# Mutating a minibinder against a molybdopterin-binding oxidoreductase domain

A surface that mixes exposed backbone, charged side chains and aromatic rings poses a chemical problem: a binder must cover the nonpolar parts while replacing the hydrogen bonds that the polar groups made with water. The site examined here, on a gammaproteobacterial oxidoreductase molybdopterin-binding domain-containing protein, was such a surface. All structures and effects on binding were computed, and none was measured.

Target sequence: MRSAYIPGLASGLLMLSLFFGAQAAELRPSDASPSSDTTPVLTIRDHGERQRLSLADIEAAGLYESRFRHFEGPEGRFLGVRLTSLLDEHDISGFQRVRLVAEDGYTVFLNPDELRQKAYLLVTRLDGEPIPRDAFGPLMLVVPEDAEAVMDGHPSMTQWIWGIVELQAL

Starting binder, 86 residues: MEKIREFLKERYSEELVEFLMELLENRGDFENQEELEKPEKKAMELFKEEGGDVEEIKEYAKELDDDEDNPETIGELKYLLRIFAR

Predicted starting complex, target first:
């Protein structure tokens, strides 16, 4: 006579359910061609130096993409560059913080520890198209690994700035 | 800036209005997180204590937008909504 009681199966199903319920959006290298648009969209300031970058200049840092729904509503393929790659490409280092400023004055600060702990994506395109300034453009900052969690308020969405027009290393 | 101050003063305490106006007047010019967070935290605390409702701000911004009236004030209201968004 066989002992048919196997309590471990219920535990395994629960673990799978919890895993899928908290799944992060995947960030992967993109096959998209870099933009050839040379219209300036971002001002960078570092040690009193000022540069203006186009989408072409930004996207040269290496394209990544992630598919998710933004808490403000946009959903699709978010295409951009890792913020750290952009900083490295322009020799921006030794800062204590990065200040990002939106066209309306909304402001976010990021320190080096935060930049190392998570993949901050500076978004240039949604579903292959530049982001209109009257929506969330020209640029957005997102953290794909937190995309579902931030919908629940954990972690806070305060770093998810959009309408970005200025970056300053301080 | 005068129109948004009038809207806020009709609804909120003088102390809350002062912190909200500090955020508005210095938006884009804060040099560090502490300078921004100080008035921001105070404004958020007072807004909650006074029973503040972001829907009132959204409704006013929509009303101004529907009448094509005062785009500067609409921008200011939207900025405050970004502060209060979670």
């Amino acid at each position: 006579m066989r002992s048919a009681y196997i309590p471990g199966l219920a535990s395994g199903l629960l673990m799978l359910s919890l895993f899928f319920g908290a799944q992060a959006a995947e960030l992967r290298p993109s096959d998209a061609s870099p933009s050839s648009d040379t219209t300036p969209v971002l001002t960078i300031r570092d040690h009193g130096e000022r540069q203006r970058l186009s989408l072409a200049d930004i996207e040269a840092a290496g394209l990544y993409e992630s598919r998710f729904r933004h808490f403000e509503g946009p959903e699709g393929r978010f295409l951009g560059v890792r913020l750290t790659s952009l900083l490295d490409e322009h020799d921006i280092s030794g800062f204590q913080r990065v200040r990002l400023v939106a066209e309306d004055g909304y402001t976010v600060f990021l320190n080096p520890d935060e930049l190392r702990q998570k993949a901050y994506l500076l978004v240039t395109r949604l579903d292959g198209e530049p982001i209109p300034r009257d929506a969330f453009g020209p640029l957005m900052l997102v953290v794909p690994e937190d995309a579902e969690a931030v919908m629940d308020g954990h972690p806070s969405m305060t770093q998810w700035i959009w309408g970005i027009v200025e970056l300053q290393a301080l | 800036m005068e129109k948004i101050r009038e809207f806020l003063k009709e609804r909120y305490s003088e102390e809350l209005v002062e912190f909200l106006m500090e955020l508005l007047e210095n938006r884009g010019d804060f040099e560090n997180q502490e300078e921004l967070e100080k008035p921001e935290k105070k404004a958020m605390e007072l807004f909650k204590e006074e029973g503040g409702d972001v829907e009132e701000i959204k409704e006013y911004a929509k009303e101004l937008d529907d009448d094509e009236d005062n785009p500067e004030t609409i921008g200011e209201l939207k900025y405050l909504l970004r502060i209060f968004a979670r």

In the starting model, the binder loop spanning residues 27–32 made hydrogen bonds, mostly through its backbone, to target Arg97, Arg99, Asp104 and Gly105. Binder Gln33 and Leu36, in helix 3, rested on the target strand bearing Thr107 and Phe109. Binder Tyr79, Arg82 and Ile83, in helix 5, gathered around target Tyr106, and the terminal Arg86 lay against target Met157. Each design was made from the running best and compared with it; all mutations were in the binder.

## Arg82→Ile

Arg82→Ile was strongly disfavored by the calculation. The arginine had formed a salt bridge with target Asp104, lain against Tyr106 and Trp162, and hydrogen-bonded to the Trp162 backbone. With isoleucine, no reliable complex was predicted, perhaps because a hydrocarbon side chain cannot satisfy either polar partner.

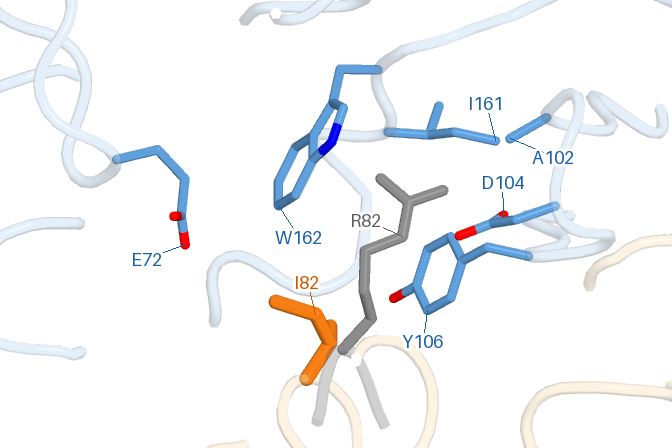
Arg82→Ile overlaid on the earlier pose near target Asp104, Tyr106 and Trp162, with the old side chain gray, the new one orange and target residues blue. Only one of the repeated predictions is pictured each time, with dashes for its possible hydrogen bonds; the text follows the consensus of the predictions, so the two can differ.

## Ala85→Ser

The calculation favored Ala85→Ser, and this design became the running best. The alanine, at the end of helix 5, had only grazed target Met157, and the serine made no persistent contact with the target. A hydroxyl may suit a partly exposed position, but the contacts did not explain the gain.

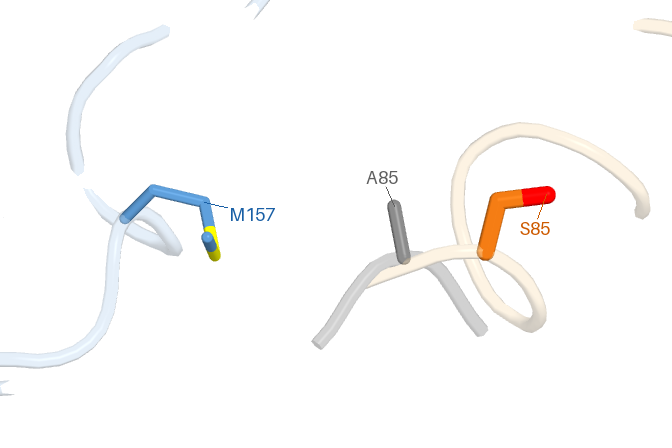
Ala85→Ser beside target Met157.

## Arg27→Trp

Arg27→Trp was heavily disfavored. This loop arginine had hydrogen-bonded to the backbone of target Asp104 and leaned on Gly105, whereas the tryptophan design had no dependable binding mode. A rigid indole probably could not reproduce the reach and hydrogen bonding of a flexible, charged side chain.

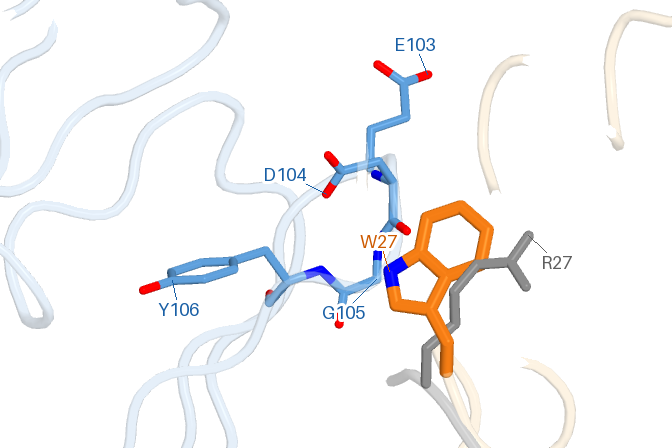
Arg27→Trp overlaid on the earlier pose near target Asp104 and Gly105.

## Glu31→Pro

The calculation weighed strongly against Glu31→Pro. The backbone of this loop residue had hydrogen-bonded to target Arg97, and after the mutation the binder could not be placed with confidence. Proline lacks an amide hydrogen and restricts backbone rotation, either of which could have disturbed the loop.

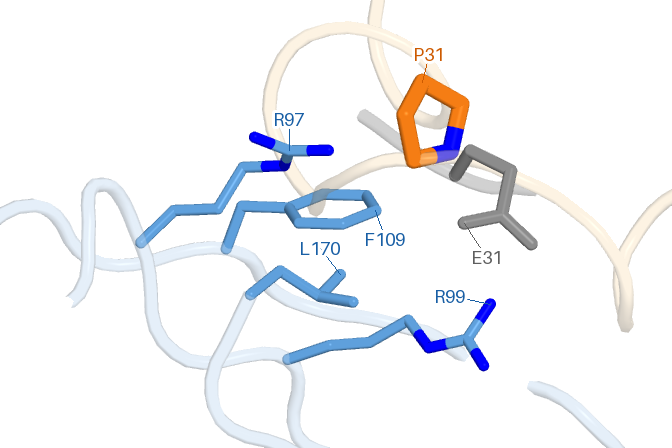
Glu31→Pro overlaid on the earlier pose near target Arg97, Arg99 and Phe109.

## Arg82→Gln

Arg82→Gln was favored by the calculation and joined Ala85→Ser in the running best. Glutamine replaced the salt bridge to target Asp104 with a hydrogen bond, while keeping the packing on Tyr106 and Trp162 and the bond to the Trp162 backbone. Binder Tyr79 now reached target Asp104, and binder Ser85 hydrogen-bonded to target Glu72 and touched Trp162, although binder Asn32 drew away from target Arg97. Together with the isoleucine result, this suggested that position 82 needed hydrogen bonding but not a charge.

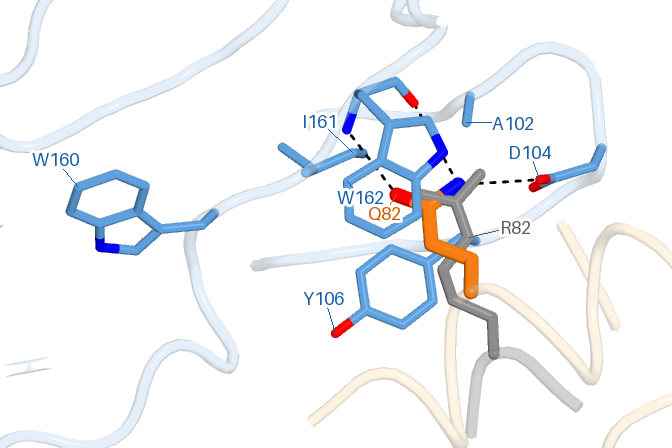
Arg82→Gln among target Asp104, Tyr106 and Trp162.

## Tyr79→Val

Tyr79→Val was disfavored by a wide margin. The tyrosine had spanned target Asp104, Gly105 and Tyr106, but valine reached only the first two. Binder Gln33, Glu37 and Glu40 gained hydrogen bonds to the target, while residues 27, 28 and 30 each lost one. The smaller side chain may have let the binder shift at the expense of its loop.

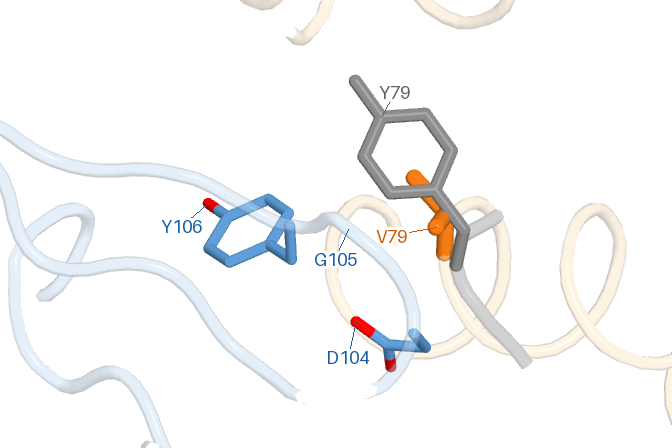
Tyr79→Val against target Asp104, Gly105 and Tyr106.

## Gly28→Leu

The calculation strongly disfavored Gly28→Leu. Leucine kept the glycine's backbone hydrogen bond to target Arg99, but merely packed on target Gly105, where there had been a backbone-to-backbone bond. Binder Phe30 also lost its bond to target Arg99, and binder Ser85 left target Trp162. The added packing apparently did not repay these losses.

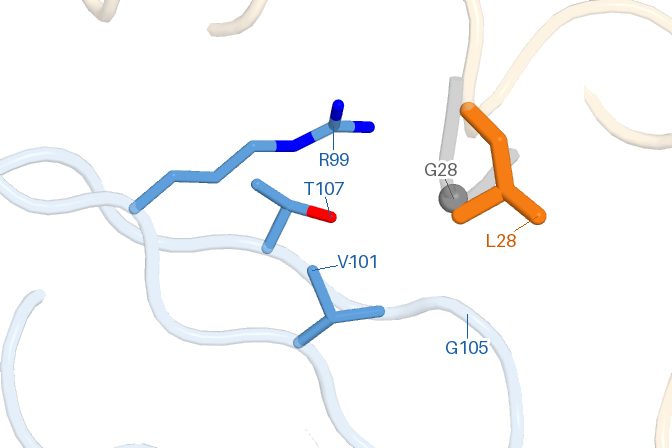
Gly28→Leu near target Arg99, Val101, Gly105 and Thr107.

## Gly28→Asp/Arg86→Gln

The pair Gly28→Asp/Arg86→Gln was sharply disfavored, and no credible complex emerged. Gly28 had bonded to target Arg99 and Gly105. In the running best, Arg86 had packed on target Tyr106, Met157 and Trp162 and hydrogen-bonded to Tyr106 and the backbones of Met157 and Trp160. Aspartate might have strained the loop, or glutamine might have fallen short of those partners; the two effects could not be separated.

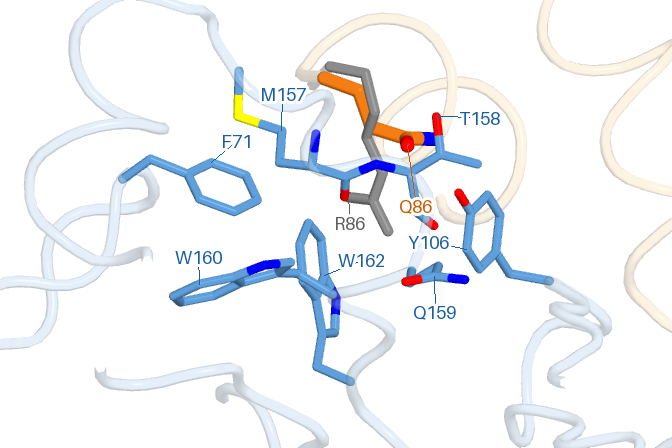
Arg86→Gln overlaid on the earlier pose near target Tyr106, Met157, Trp160 and Trp162.

## Arg27→Leu

Arg27→Leu was strongly disfavored, again leaving the binding mode uncertain. Leucine is smaller than tryptophan, so bulk alone was an unlikely explanation at this position. More plausibly, neither replacement could reproduce the arginine's hydrogen bond to the target Asp104 backbone or its positive charge beside an acidic loop.

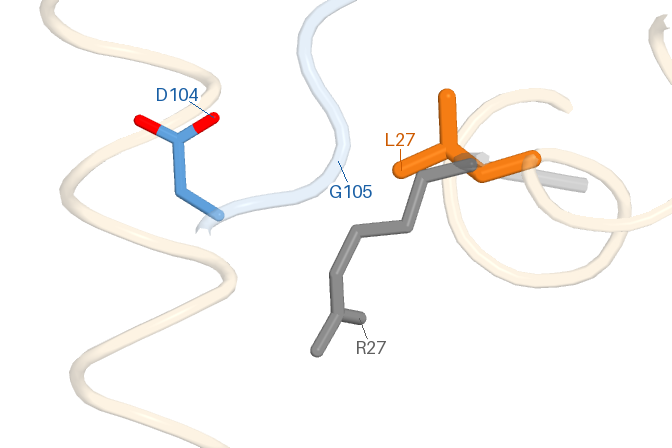
Arg27→Leu overlaid on the earlier pose beside target Asp104 and Gly105.

## Phe30→Trp

The calculation came down heavily against Phe30→Trp, which gave no well-defined complex. This loop phenylalanine had engaged target Arg99 through a backbone hydrogen bond, which tryptophan could in principle also make. The effect may therefore have been indirect, with the new ring altering the shape of the loop.

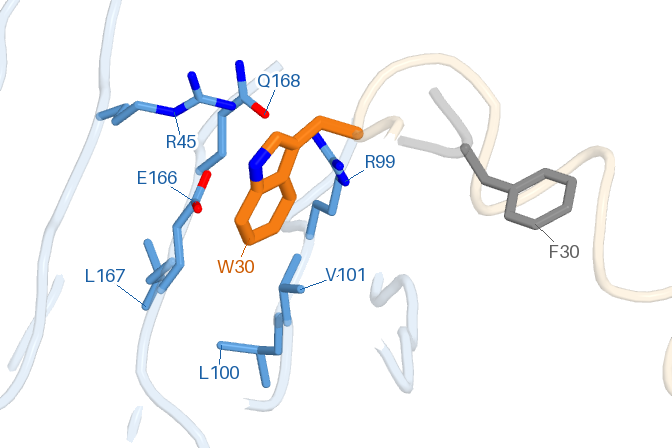
Phe30→Trp overlaid on the earlier pose near target Arg99, Val101 and Gln168.

## Asn32→Trp

Asn32→Trp was greatly disfavored by the calculation. The asparagine had only brushed target Arg97 and Phe109, yet its replacement left no trustworthy pose. Such faint contacts did not account for the result, though asparagine often stabilizes turns and may have supported the approach to helix 3.

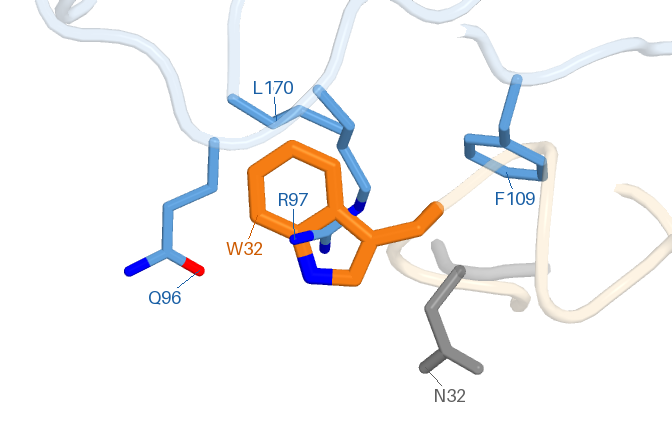
Asn32→Trp overlaid on the earlier pose near target Arg97 and Phe109.

## Arg86→Ala

Truncation by Arg86→Ala was strongly disfavored, and the binder was no longer reliably positioned. A methyl group could replace neither the arginine's packing on target Tyr106, Met157 and Trp162 nor its hydrogen bonds in that region. As a single mutation, this supported an anchoring role for the terminal arginine.

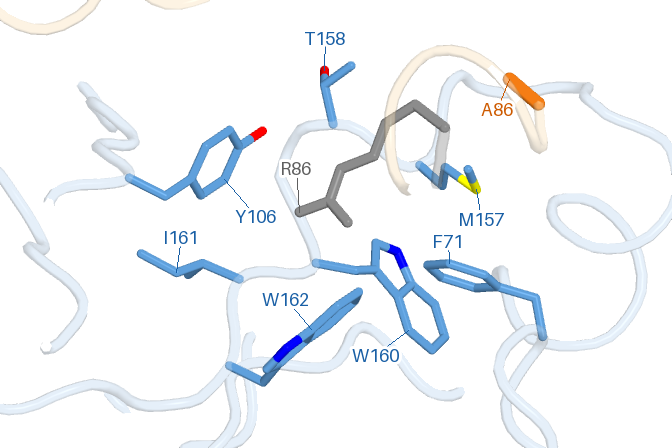
Arg86→Ala near target Tyr106, Met157, Trp160 and Trp162.

## Tyr79→Trp

The calculation disfavored Tyr79→Trp, though less severely than valine at this position. Tryptophan still covered target Asp104, Gly105 and Tyr106, and binder Glu31, Gln33 and Glu37 gained contacts, including a salt bridge from Glu31 to target Arg97. However, binder Gly28 lost its backbone bond to target Gly105, and binder Arg86 lost its bond to the target Met157 backbone. Both smaller and larger replacements thus disturbed the loop, suggesting that tyrosine set a suitable spacing.

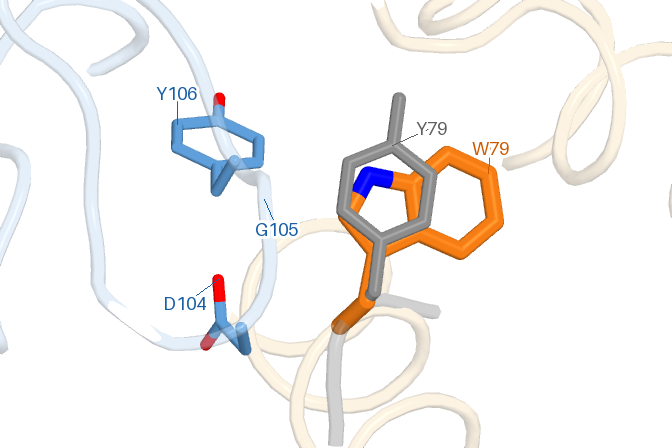
Tyr79→Trp against target Asp104, Gly105 and Tyr106.

## Glu31→Arg/Ser85→Gln

Glu31→Arg/Ser85→Gln was disfavored to a large degree and yielded no convincing complex. The backbone of Glu31 had bonded to target Arg97, while Ser85 had bonded to target Glu72 and touched Trp162. The new arginine may have been repelled by target Arg97 and Arg99, or the glutamine may have been too long for its site. Neither mutation was examined alone.

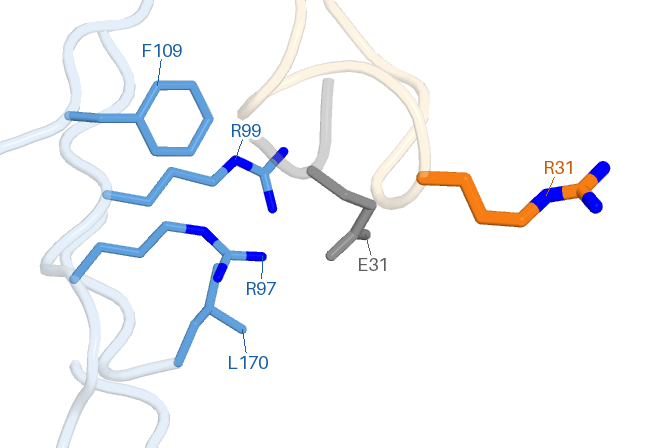
Glu31→Arg overlaid on the earlier pose near target Arg97 and Arg99.

## Phe30→Met

The calculation strongly disfavored Phe30→Met, for which no pose could be assigned with confidence. Methionine preserved hydrophobicity, and the original bond to target Arg99 had come from the backbone, so the contacts offered no direct explanation. With the tryptophan result, this hinted that the loop relied on the particular shape of phenylalanine.

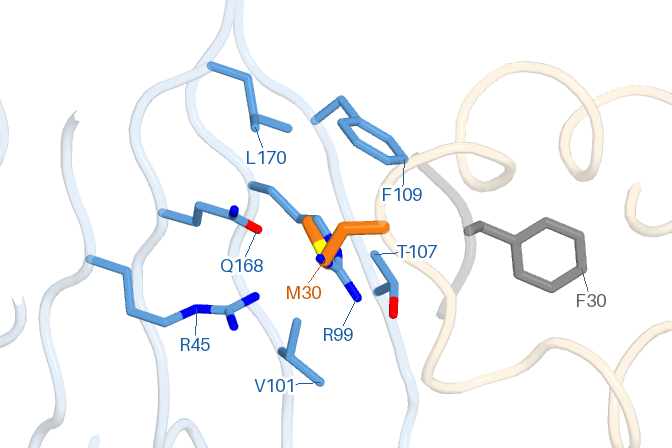
Phe30→Met overlaid on the earlier pose near target Arg99, Val101 and Thr107.

## Gly28→Leu/Gly75→Leu

Gly28→Leu/Gly75→Leu was favored by the calculation and became the running best. Leu28 behaved as before, bonding to target Arg99 and packing on Gly105 without the backbone bond, and the same contacts of binder Phe30 and Ser85 were lost. In helix 5, Gly75 had scarcely reached target Asp104, whereas Leu75 packed on both Glu103 and Asp104. Binder Lys78 also met target Asp104, and binder Gln33 bonded to the target Phe109 backbone.

Because Gly28→Leu alone had been strongly disfavored in the same background, adding Leu75 accounted for the reversal. It probably covered the nonpolar portions of the acidic loop and may also have steadied the helix. Whether Leu28 helped in its presence remained unknown, since Gly75→Leu was not examined alone.

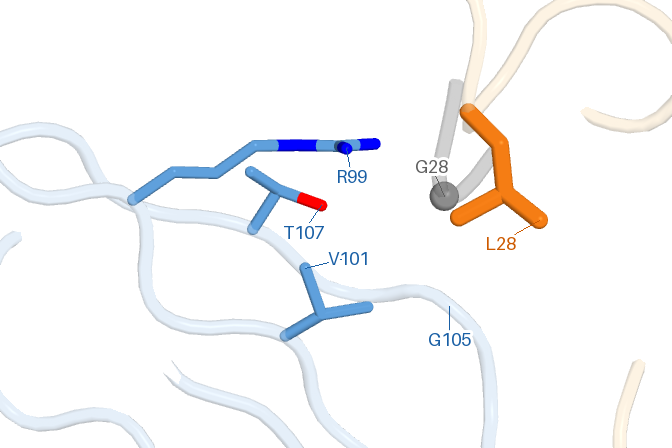
Gly28→Leu near target Arg99, Val101, Gly105 and Thr107.

## The resulting design

The best design overall carried Gly28→Leu/Gly75→Leu/Arg82→Gln/Ala85→Ser. It was strongly favored over the starting binder, and its interface was predicted with confidence.

Final sequence: MEKIREFLKERYSEELVEFLMELLENRLDFENQEELEKPEKKAMELFKEEGGDVEEIKEYAKELDDDEDNPETILELKYLLQIFSR

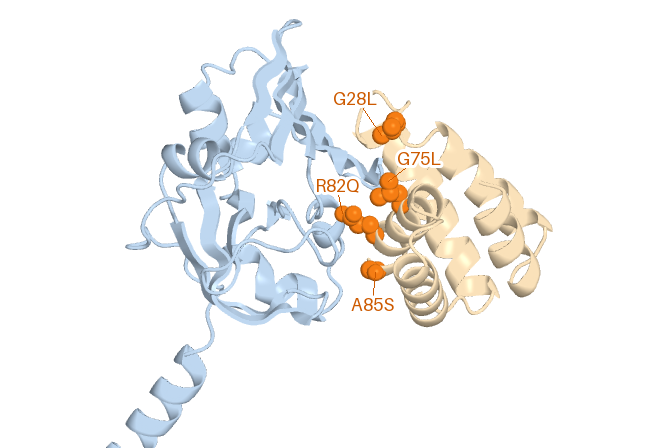
The whole final complex, with the target pale blue, the binder pale orange and the side chains that differ from the start shown as orange spheres.

## What the predictions favored at this site

The predictions favored a binder that enclosed target residues 103–106 between a loop and a helix. In the loop, they preferred Arg27 for bonding to the target Asp104 backbone, with the backbones of residues 28 and 31 available to target Arg99 and Arg97. Phe30 and Asn32 were best left in place, possibly for structural reasons. Binder Gln33 and Leu36 covered the target strand at Thr107 and Phe109, but were never varied.

Along helix 5, the preferred side chains were leucine at 75 against target Glu103 and Asp104 (seen only alongside Leu28), tyrosine at 79 reaching target Tyr106, a neutral hydrogen-bonding glutamine at 82, and a small polar serine at 85. The terminal position called for a long hydrogen-bond donor, Arg86, among target Tyr106, Met157, Trp160 and Trp162.

The calculations argued against hydrophobic replacements at 27 and 82, proline at 31, tryptophan at 30 or 32, methionine at 30, resizing Tyr79, truncating Arg86, and introducing Leu28 without Leu75. New peripheral contacts did not by themselves raise predicted binding.